Side-chain substitutions in an antibody Fv designed against a carrier domain

The target was a carrier domain-containing protein from the Streptomycetaceae, possibly a single domain of a larger protein. The site considered here comprised several helical segments and a short loop.

Target sequence: MSTGTQLRQELTDMWQEIFAVPDEEFDSEESLFEAGGTSLQAVQLMTRIEEAYGVQIPLPVVFAEGSVDRLAELVEEGLLASLGELSEEEALRMLQEETERAARDA

Starting antibody Fv: VH: EVQLVQSGAEVKKPGESLKISCKGSGYTSTKYVIGWVRQMPGKGLEWMGDILPPASESYYSEKFKVQVTISADKSISTAYLQWSSLKASDTAMYYCARLDVSEHYYYDYWGQGTLVTVSS VL: DIVMTQTPLSLSVTPGQPASISCRSSQSLHDGSWFRSLHWYLQKPGQSPQLLIYEISKRFEGVPDRFSGSGSGTDFTLKISRVEAEDVGVYYCMQLPQSPYTFGQGTKVEIK

Predicted structure:
Amino acid sequence: MSTGTQLRQELTDMWQEIFAVPDEEFDSEESLFEAGGTSLQAVQLMTRIEEAYGVQIPLPVVFAEGSVDRLAELVEEGLLASLGELSEEEALRMLQEETERAARDA
Amino acid sequence: EVQLVQSGAEVKKPGESLKISCKGSGYTSTKYVIGWVRQMPGKGLEWMGDILPPASESYYSEKFKVQVTISADKSISTAYLQWSSLKASDTAMYYCARLDVSEHYYYDYWGQGTLVTVSS
Amino acid sequence: DIVMTQTPLSLSVTPGQPASISCRSSQSLHDGSWFRSLHWYLQKPGQSPQLLIYEISKRFEGVPDRFSGSGSGTDFTLKISRVEAEDVGVYYCMQLPQSPYTFGQGTKVEIK
Repeated sequence: MSTGTQLRQELTDMWQEIFAVPDEEFDSEESLFEAGGTSLQAVQLMTRIEEAYGVQIPLPVVFAEGSVDRLAELVEEGLLASLGELSEEEALRMLQEETERAARDA
Repeated sequence: EVQLVQSGAEVKKPGESLKISCKGSGYTSTKYVIGWVRQMPGKGLEWMGDILPPASESYYSEKFKVQVTISADKSISTAYLQWSSLKASDTAMYYCARLDVSEHYYYDYWGQGTLVTVSS
Repeated sequence: DIVMTQTPLSLSVTPGQPASISCRSSQSLHDGSWFRSLHWYLQKPGQSPQLLIYEISKRFEGVPDRFSGSGSGTDFTLKISRVEAEDVGVYYCMQLPQSPYTFGQGTKVEIK
């Protein structure tokens, strides 16, 4: 499966859909707060991320820290933390399912 | 020294409005959240909600969402908890606390508390 | 809501003896991330809550090393290796960041 590059692309697609931002205006380092985002958009983004990856990033973190680059790091950390609680076989199956779900939903 | 100083105790009647405050000092980061926690007499702690002052974004427990308003004035580093119409059941100690959203996600410093007494 | 259940609710300890407090969450808290974890607070008589242990097992600044935390998943423990008179108060576990943030019911620790 694709690595951090695929994850970043999927988050970029979510971001652009939620905020209606064309490619030429997109900045992967700009947080939702810096971009002038709203609390509703933060909830939408948090919800999409939880649905796609099973990672629950807190709303204040999404709003204040949530650039695509930073969100990619947080999602990767959350996925790795979840894998530490599962058997090797369960972890591989769940990671594959999460990646396939994220690709379908993105 | 990080400090959160809350406004003084209040004695009110049912139906009155009230706004209590929490003023922070000793830090300059804008990535802190101020939360409000209720402790009813003889009871445990209940989270009411947070505010991120630079964005004026408030995040509420569903239990408290329609009962109180959380607001802030970032120019004076102050957060507020406000009731439009107090009830006797609002009698409690109210704490504010600071939550760092950048590297840790926990309340590290707390105000001294504001006792609100609502009785006829 | 994630329900945090503490046991015991009250604990009477001879000075110098150990104490152990359990906290159980109704859902797994997914160990390892800095933004999703279990913390311990102490509220001494007449005082505000103060942070003791963050992220399950890390002592906050100024907290004596007789306090330790452990656990994973749904089961967490705070231990005091030797209870001193200054340790009297109510201990709360707390989970963040699942909204609403929830505390355990509290465990009152007294000296007998």

Residues are numbered sequentially along each chain, not by an antibody convention. No binding was measured; all structures and outcomes were computed predictions. Each candidate was made from the running best and compared with it, beginning with the starting Fv, which had no reliable placement on the target.

The first candidate combined heavy-chain K31W, in CDR-H1, with light-chain Q98L, in CDR-L3. Neither original residue had assignable contacts. For predicted binding, the pair was harmful. Trading two polar side chains for hydrophobic ones left the placement unresolved, so contacts could not explain the loss.

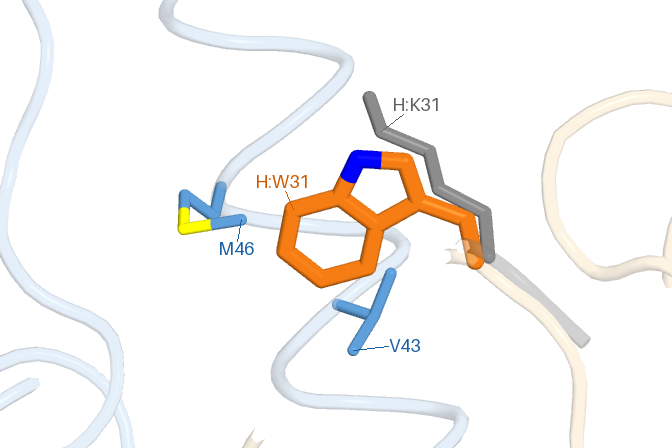
Heavy-chain K31W near target Val43 and Met46, with the old binder laid onto the new pose (old side chain gray, new one orange, target residues blue). Only one of the repeated predictions is pictured each time, with dashes for its possible hydrogen bonds; a bond that most other predictions lack is treated as absent in the text.

Heavy-chain L52R put a positive charge in place of a CDR-H2 leucine whose partners were unknown. The consequence was worse predicted binding. The Fv still had no dependable position from which to infer a cause.

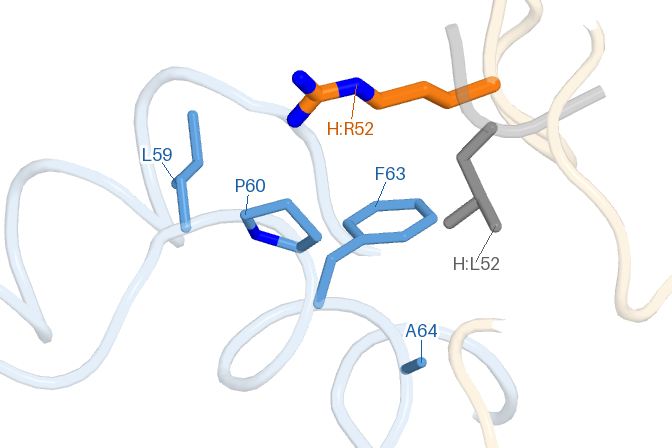
Heavy-chain L52R with target Leu59, Pro60, Phe63 and Ala64.

Heavy-chain P54I, in CDR-H2, was paired with light-chain Y101R, in CDR-L3, again without known contacts. In short, binding was likely worse. A backbone-constraining proline and an aromatic ring were both gone, but the uncertain model could not show which mattered.

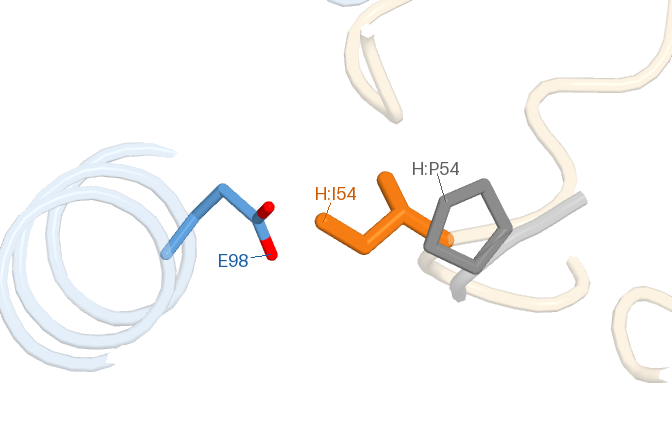
Heavy-chain P54I near target Glu98, with the old binder laid onto the new pose.

Light-chain R36F exchanged a framework arginine, with no established partner, for an aromatic residue. When evaluated, it neither helped nor hurt computed binding appreciably. The placement stayed uncertain.

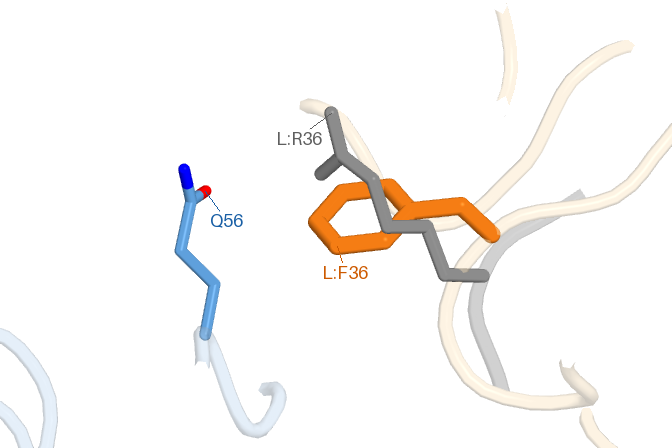
Light-chain R36F with target Gln56.

Light-chain R36W put a larger ring at the same position. Introducing it left predicted affinity about the same. Neither aromatic residue settled the Fv on the target, and the starting design remained the running best.

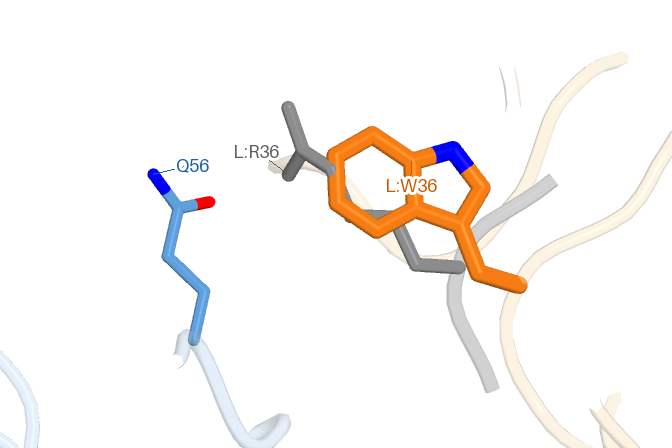
Light-chain R36W with target Gln56.

The next candidate joined heavy-chain V33W, in CDR-H1, to light-chain W34V, just beyond CDR-L1. Neither old residue had defined contacts. For predicted binding, the pair was greatly beneficial, and it became the running best. The Fv now took a definite position. Heavy-chain Trp33 lay against target Pro60 and Phe63 and hydrogen-bonded to the Pro60 backbone, as suits an indole with its broad face and NH donor. Light-chain Val34 touched target Leu74 and made a backbone-to-backbone hydrogen bond with target Gln56. Its smaller size may have let the backbones approach, although this comparison could not divide the credit.

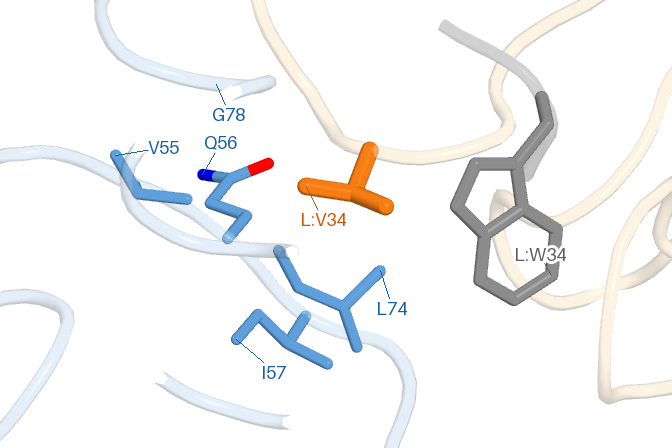
Light-chain W34V with target Val55, Gln56, Ile57, Leu74 and Gly78, with the old binder laid onto the new pose.

Light-chain R36I replaced an arginine that now grazed target Gln56. As a consequence, modelled binding worsened. The isoleucine made no lasting contact, although light-chain Val34 gained one with target Glu77. Arginine may have suited this acidic target electrostatically, but its replacement had been neutral in the unplaced starting design, and the contacts gave no clear explanation.

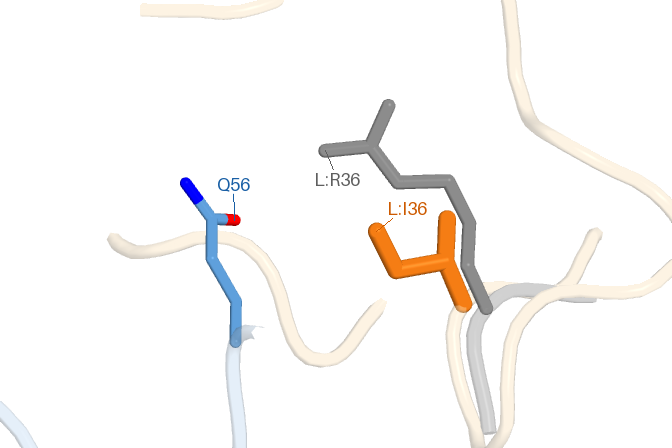
Light-chain R36I with target Gln56.

Heavy-chain W33V and Y59R together replaced the tryptophan on target Pro60 and Phe63 and a CDR-H2 tyrosine resting on target Leu59 and Pro60. In brief, binding was likely far worse. The Fv could no longer be placed reliably, plausibly because two rings had been withdrawn from one hydrophobic patch.

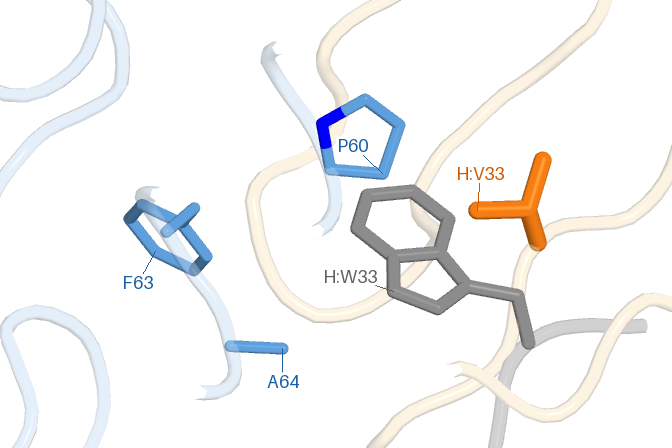
Heavy-chain W33V with target Pro60, Phe63 and Ala64.

Heavy-chain Y59H was combined with heavy-chain Y105G, in CDR-H3. The first tyrosine had covered target Leu59 and Pro60, the second target Pro58 and Val61. On evaluation, the pair hurt predicted binding severely, and the complex lost its defined arrangement. Histidine is smaller and more polar, and glycine has no side chain, so lost nonpolar packing was a reasonable inference for the pair.

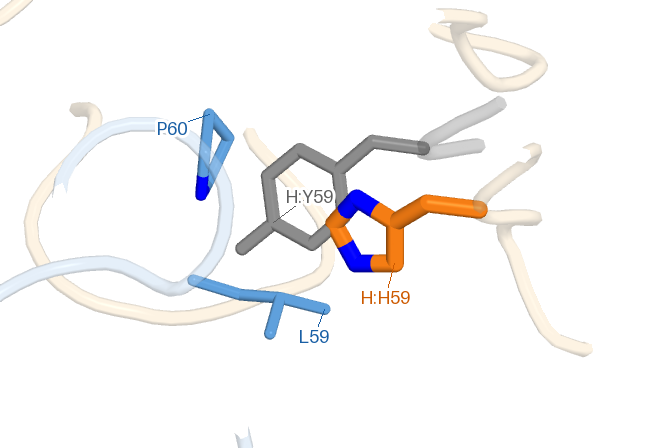
Heavy-chain Y59H with target Leu59 and Pro60.

Heavy-chain L52T altered the leucine that lay against target Phe63. Introducing it sharply decreased predicted affinity and left no trustworthy pose. Threonine was probably too short and polar to cover the phenyl ring. The earlier result with arginine was also consistent with a nonpolar preference here.

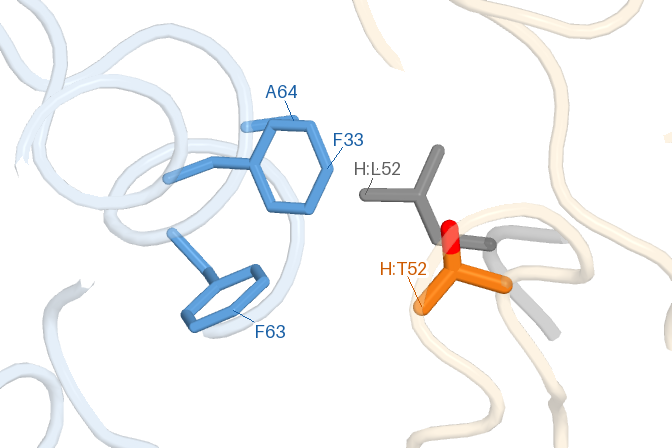
Heavy-chain L52T with target Phe33, Phe63 and Ala64.

Heavy-chain W33V was then made alone, removing the indole that covered target Pro60 and Phe63 and bonded to the Pro60 backbone. For computed binding, it was very harmful. The placement became uncertain even with heavy-chain Tyr59 and light-chain Val34 present. This isolated the tryptophan as necessary in this background, presumably because valine offers neither its surface nor its hydrogen bond.

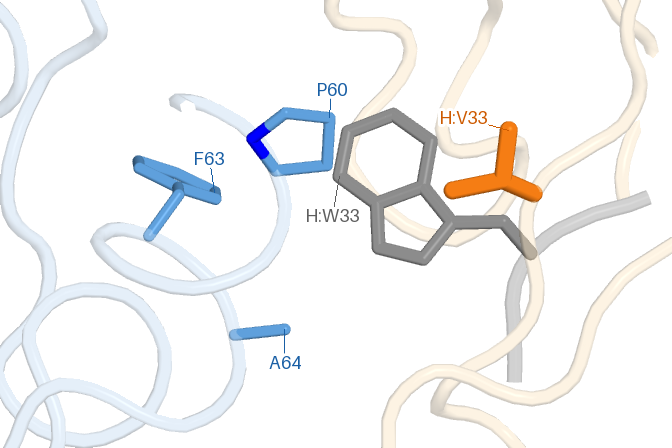
Heavy-chain W33V beside target Pro60, Phe63 and Ala64.

Light-chain S33E changed a CDR-L1 serine in faint contact with target Gln56. The predicted consequence was weaker binding. Glutamate did lie against target Gln56, so lost contact was not the explanation. Bringing another negative charge to an acidic protein may have cost more than the packing returned.

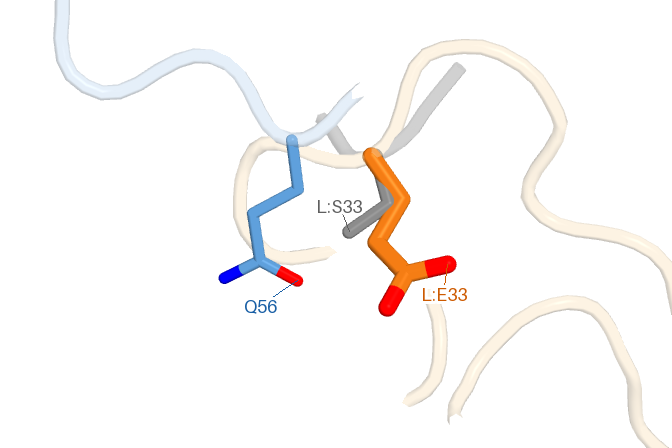
Light-chain S33E with target Gln56.

Heavy-chain P54I came with heavy-chain V101N, in CDR-H3. The proline had rested on target Phe33, while the valine had brushed target Pro60, Val61, Ala64 and Glu65. Put briefly, binding was likely much worse. The isoleucine still met target Phe33, but the asparagine only skimmed target Ala64, and the Fv shifted. Heavy-chain Tyr59 and Tyr105 lost their packing against target Pro60 and Pro58, respectively. New contacts, including a hydrogen bond from heavy-chain Tyr105 to target Glu65, apparently did not compensate. Either substitution could have caused the shift.

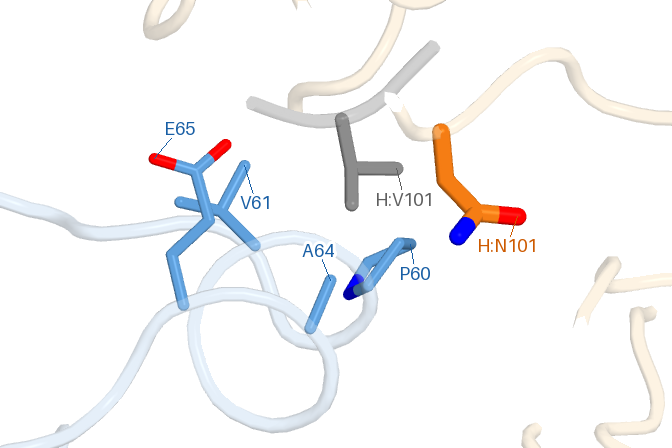
Heavy-chain V101N with target Pro60, Val61, Ala64 and Glu65.

Heavy-chain L52F placed a ring where leucine had touched target Phe63. When evaluated, it helped predicted binding, and this candidate became the running best. Phenylalanine kept that contact and also reached target Phe33 and Ala64. Set beside threonine and arginine, it suggested that the position favored a large nonpolar side chain able to span both target rings.

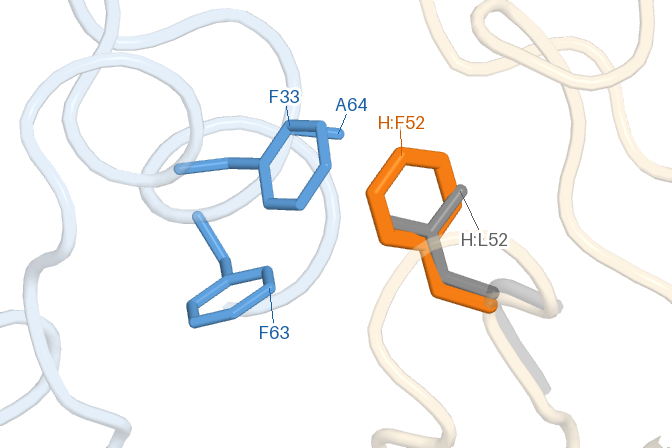
Heavy-chain L52F with target Phe33, Phe63 and Ala64.

Light-chain S33R and F35G were made together. In the new running best, the serine hydrogen-bonded to target Gln56, and the framework phenylalanine covered target Pro58, Val61 and Leu74. Introducing the pair greatly decreased predicted affinity. Arginine formed a salt bridge with target Glu77, but glycine scarcely reached target Gln56. Hydrogen bonds were also lost between light-chain Val34 and target Gln56, and between heavy-chain Ser102 and target Glu65. A salt bridge was probably a poor exchange for aromatic packing and backbone pairing.

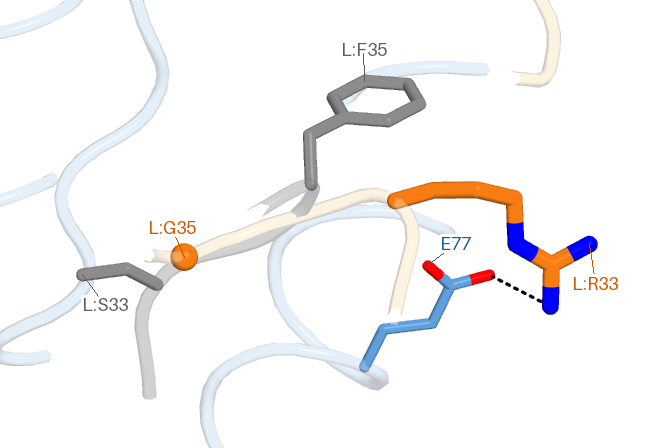
Light-chain F35G and S33R with target Glu77, with the old binder laid onto the new pose.

Heavy-chain Y105W enlarged the ring on target Pro58 and Val61, while light-chain D31N neutralized a CDR-L1 aspartate lightly touching target Ser82 and Glu85. For modelled binding, the combination was very harmful, and no reliable placement remained. Removing a charge near a glutamate would seem benign, which cast suspicion on the bulkier ring, but neither substitution was tested alone.

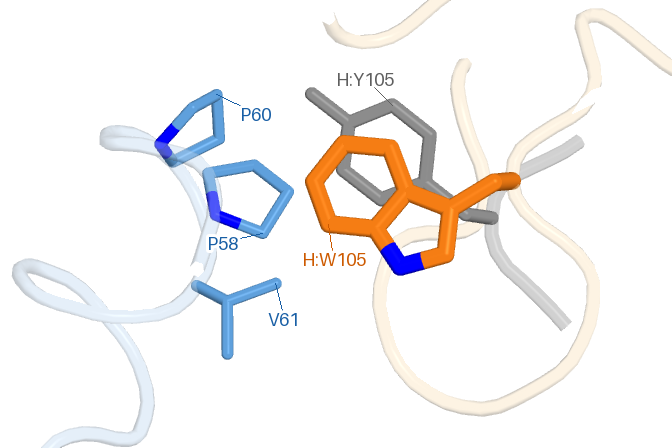
Heavy-chain Y105W with target Pro58, Pro60 and Val61.

Heavy-chain P54L and light-chain S33H replaced the proline on target Phe33 and the serine bonded to target Gln56. In consequence, predicted binding worsened. Leucine kept the packing and histidine the hydrogen bond, so the contacts did not explain the decline. Proline's rigidity or serine's small size may have helped shape the respective loop.

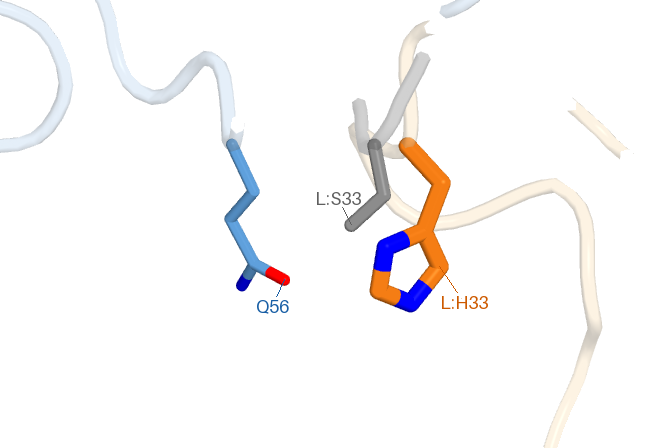
Light-chain S33H with target Gln56.

Light-chain G32M, in CDR-L1, was paired with light-chain P97Y, in CDR-L3. The glycine had hydrogen-bonded backbone to backbone with target Gln56, and the proline had touched target Pro58. In short, binding was likely better, and both substitutions were kept. Methionine preserved the backbone bond and added packing against target Gly54, Val55 and Ser82, whereas tyrosine had no persistent target contact. Heavy-chain Val101 settled onto target Pro60, and heavy-chain Ser102 exchanged its hydrogen bond to target Glu65 for packing. The flexible, nonpolar methionine offered the more direct explanation, but an indirect contribution from the tyrosine could not be excluded.

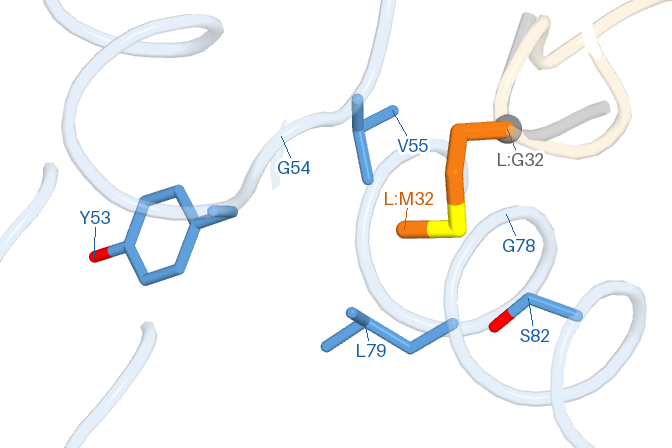
Light-chain G32M with target Tyr53, Gly54, Val55, Gly78, Leu79 and Ser82.

This candidate was the best overall. It carried heavy-chain V33W and L52F with light-chain G32M, W34V and P97Y, had a confidently modelled interface, and was predicted to bind far better than the starting Fv.

Final sequence: VH: EVQLVQSGAEVKKPGESLKISCKGSGYTSTKYWIGWVRQMPGKGLEWMGDIFPPASESYYSEKFKVQVTISADKSISTAYLQWSSLKASDTAMYYCARLDVSEHYYYDYWGQGTLVTVSS VL: DIVMTQTPLSLSVTPGQPASISCRSSQSLHDMSVFRSLHWYLQKPGQSPQLLIYEISKRFEGVPDRFSGSGSGTDFTLKISRVEAEDVGVYYCMQLYQSPYTFGQGTKVEIK

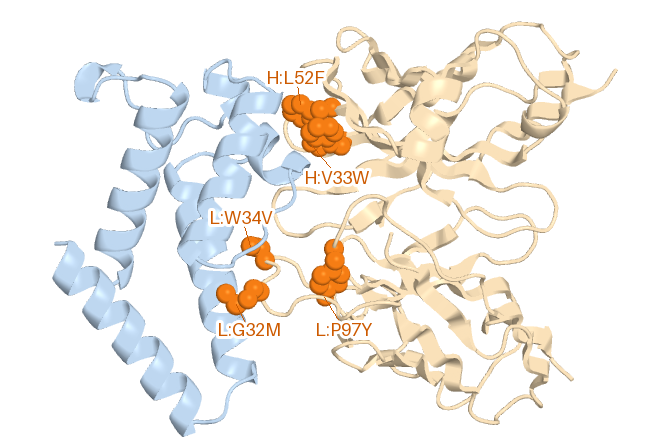
The whole final complex, with the target pale blue, the binder pale orange and the side chains that differ from the start as orange spheres.

The predictions favored, above all, aromatic cover for the target's hydrophobic surface from Pro58 to Ala64, together with its Phe33. On the heavy chain, this meant tryptophan at position 33, for packing and a hydrogen bond to the target backbone, and phenylalanine at position 52; single substitutions supported both. Heavy-chain Pro54, Tyr59, Val101 and Tyr105 and light-chain Phe35 completed the cover, although they were changed only in pairs.

Along the target loop, the predictions favored backbone hydrogen bonds to target Gln56 from light-chain positions 32 and 34, with nonpolar methionine and valine there and a small serine between them. Polar contacts bordered the final interface: heavy-chain Lys31 formed a salt bridge with target Glu65, heavy-chain Glu57 hydrogen-bonded to target Ser39, and the backbone of heavy-chain Ser102 bonded to target Arg70. The predictions disfavored small or polar replacements for the central hydrophobic residues, glutamate at light-chain position 33, isoleucine at light-chain position 36, and new polar contacts gained at the expense of packing around the target's two central prolines.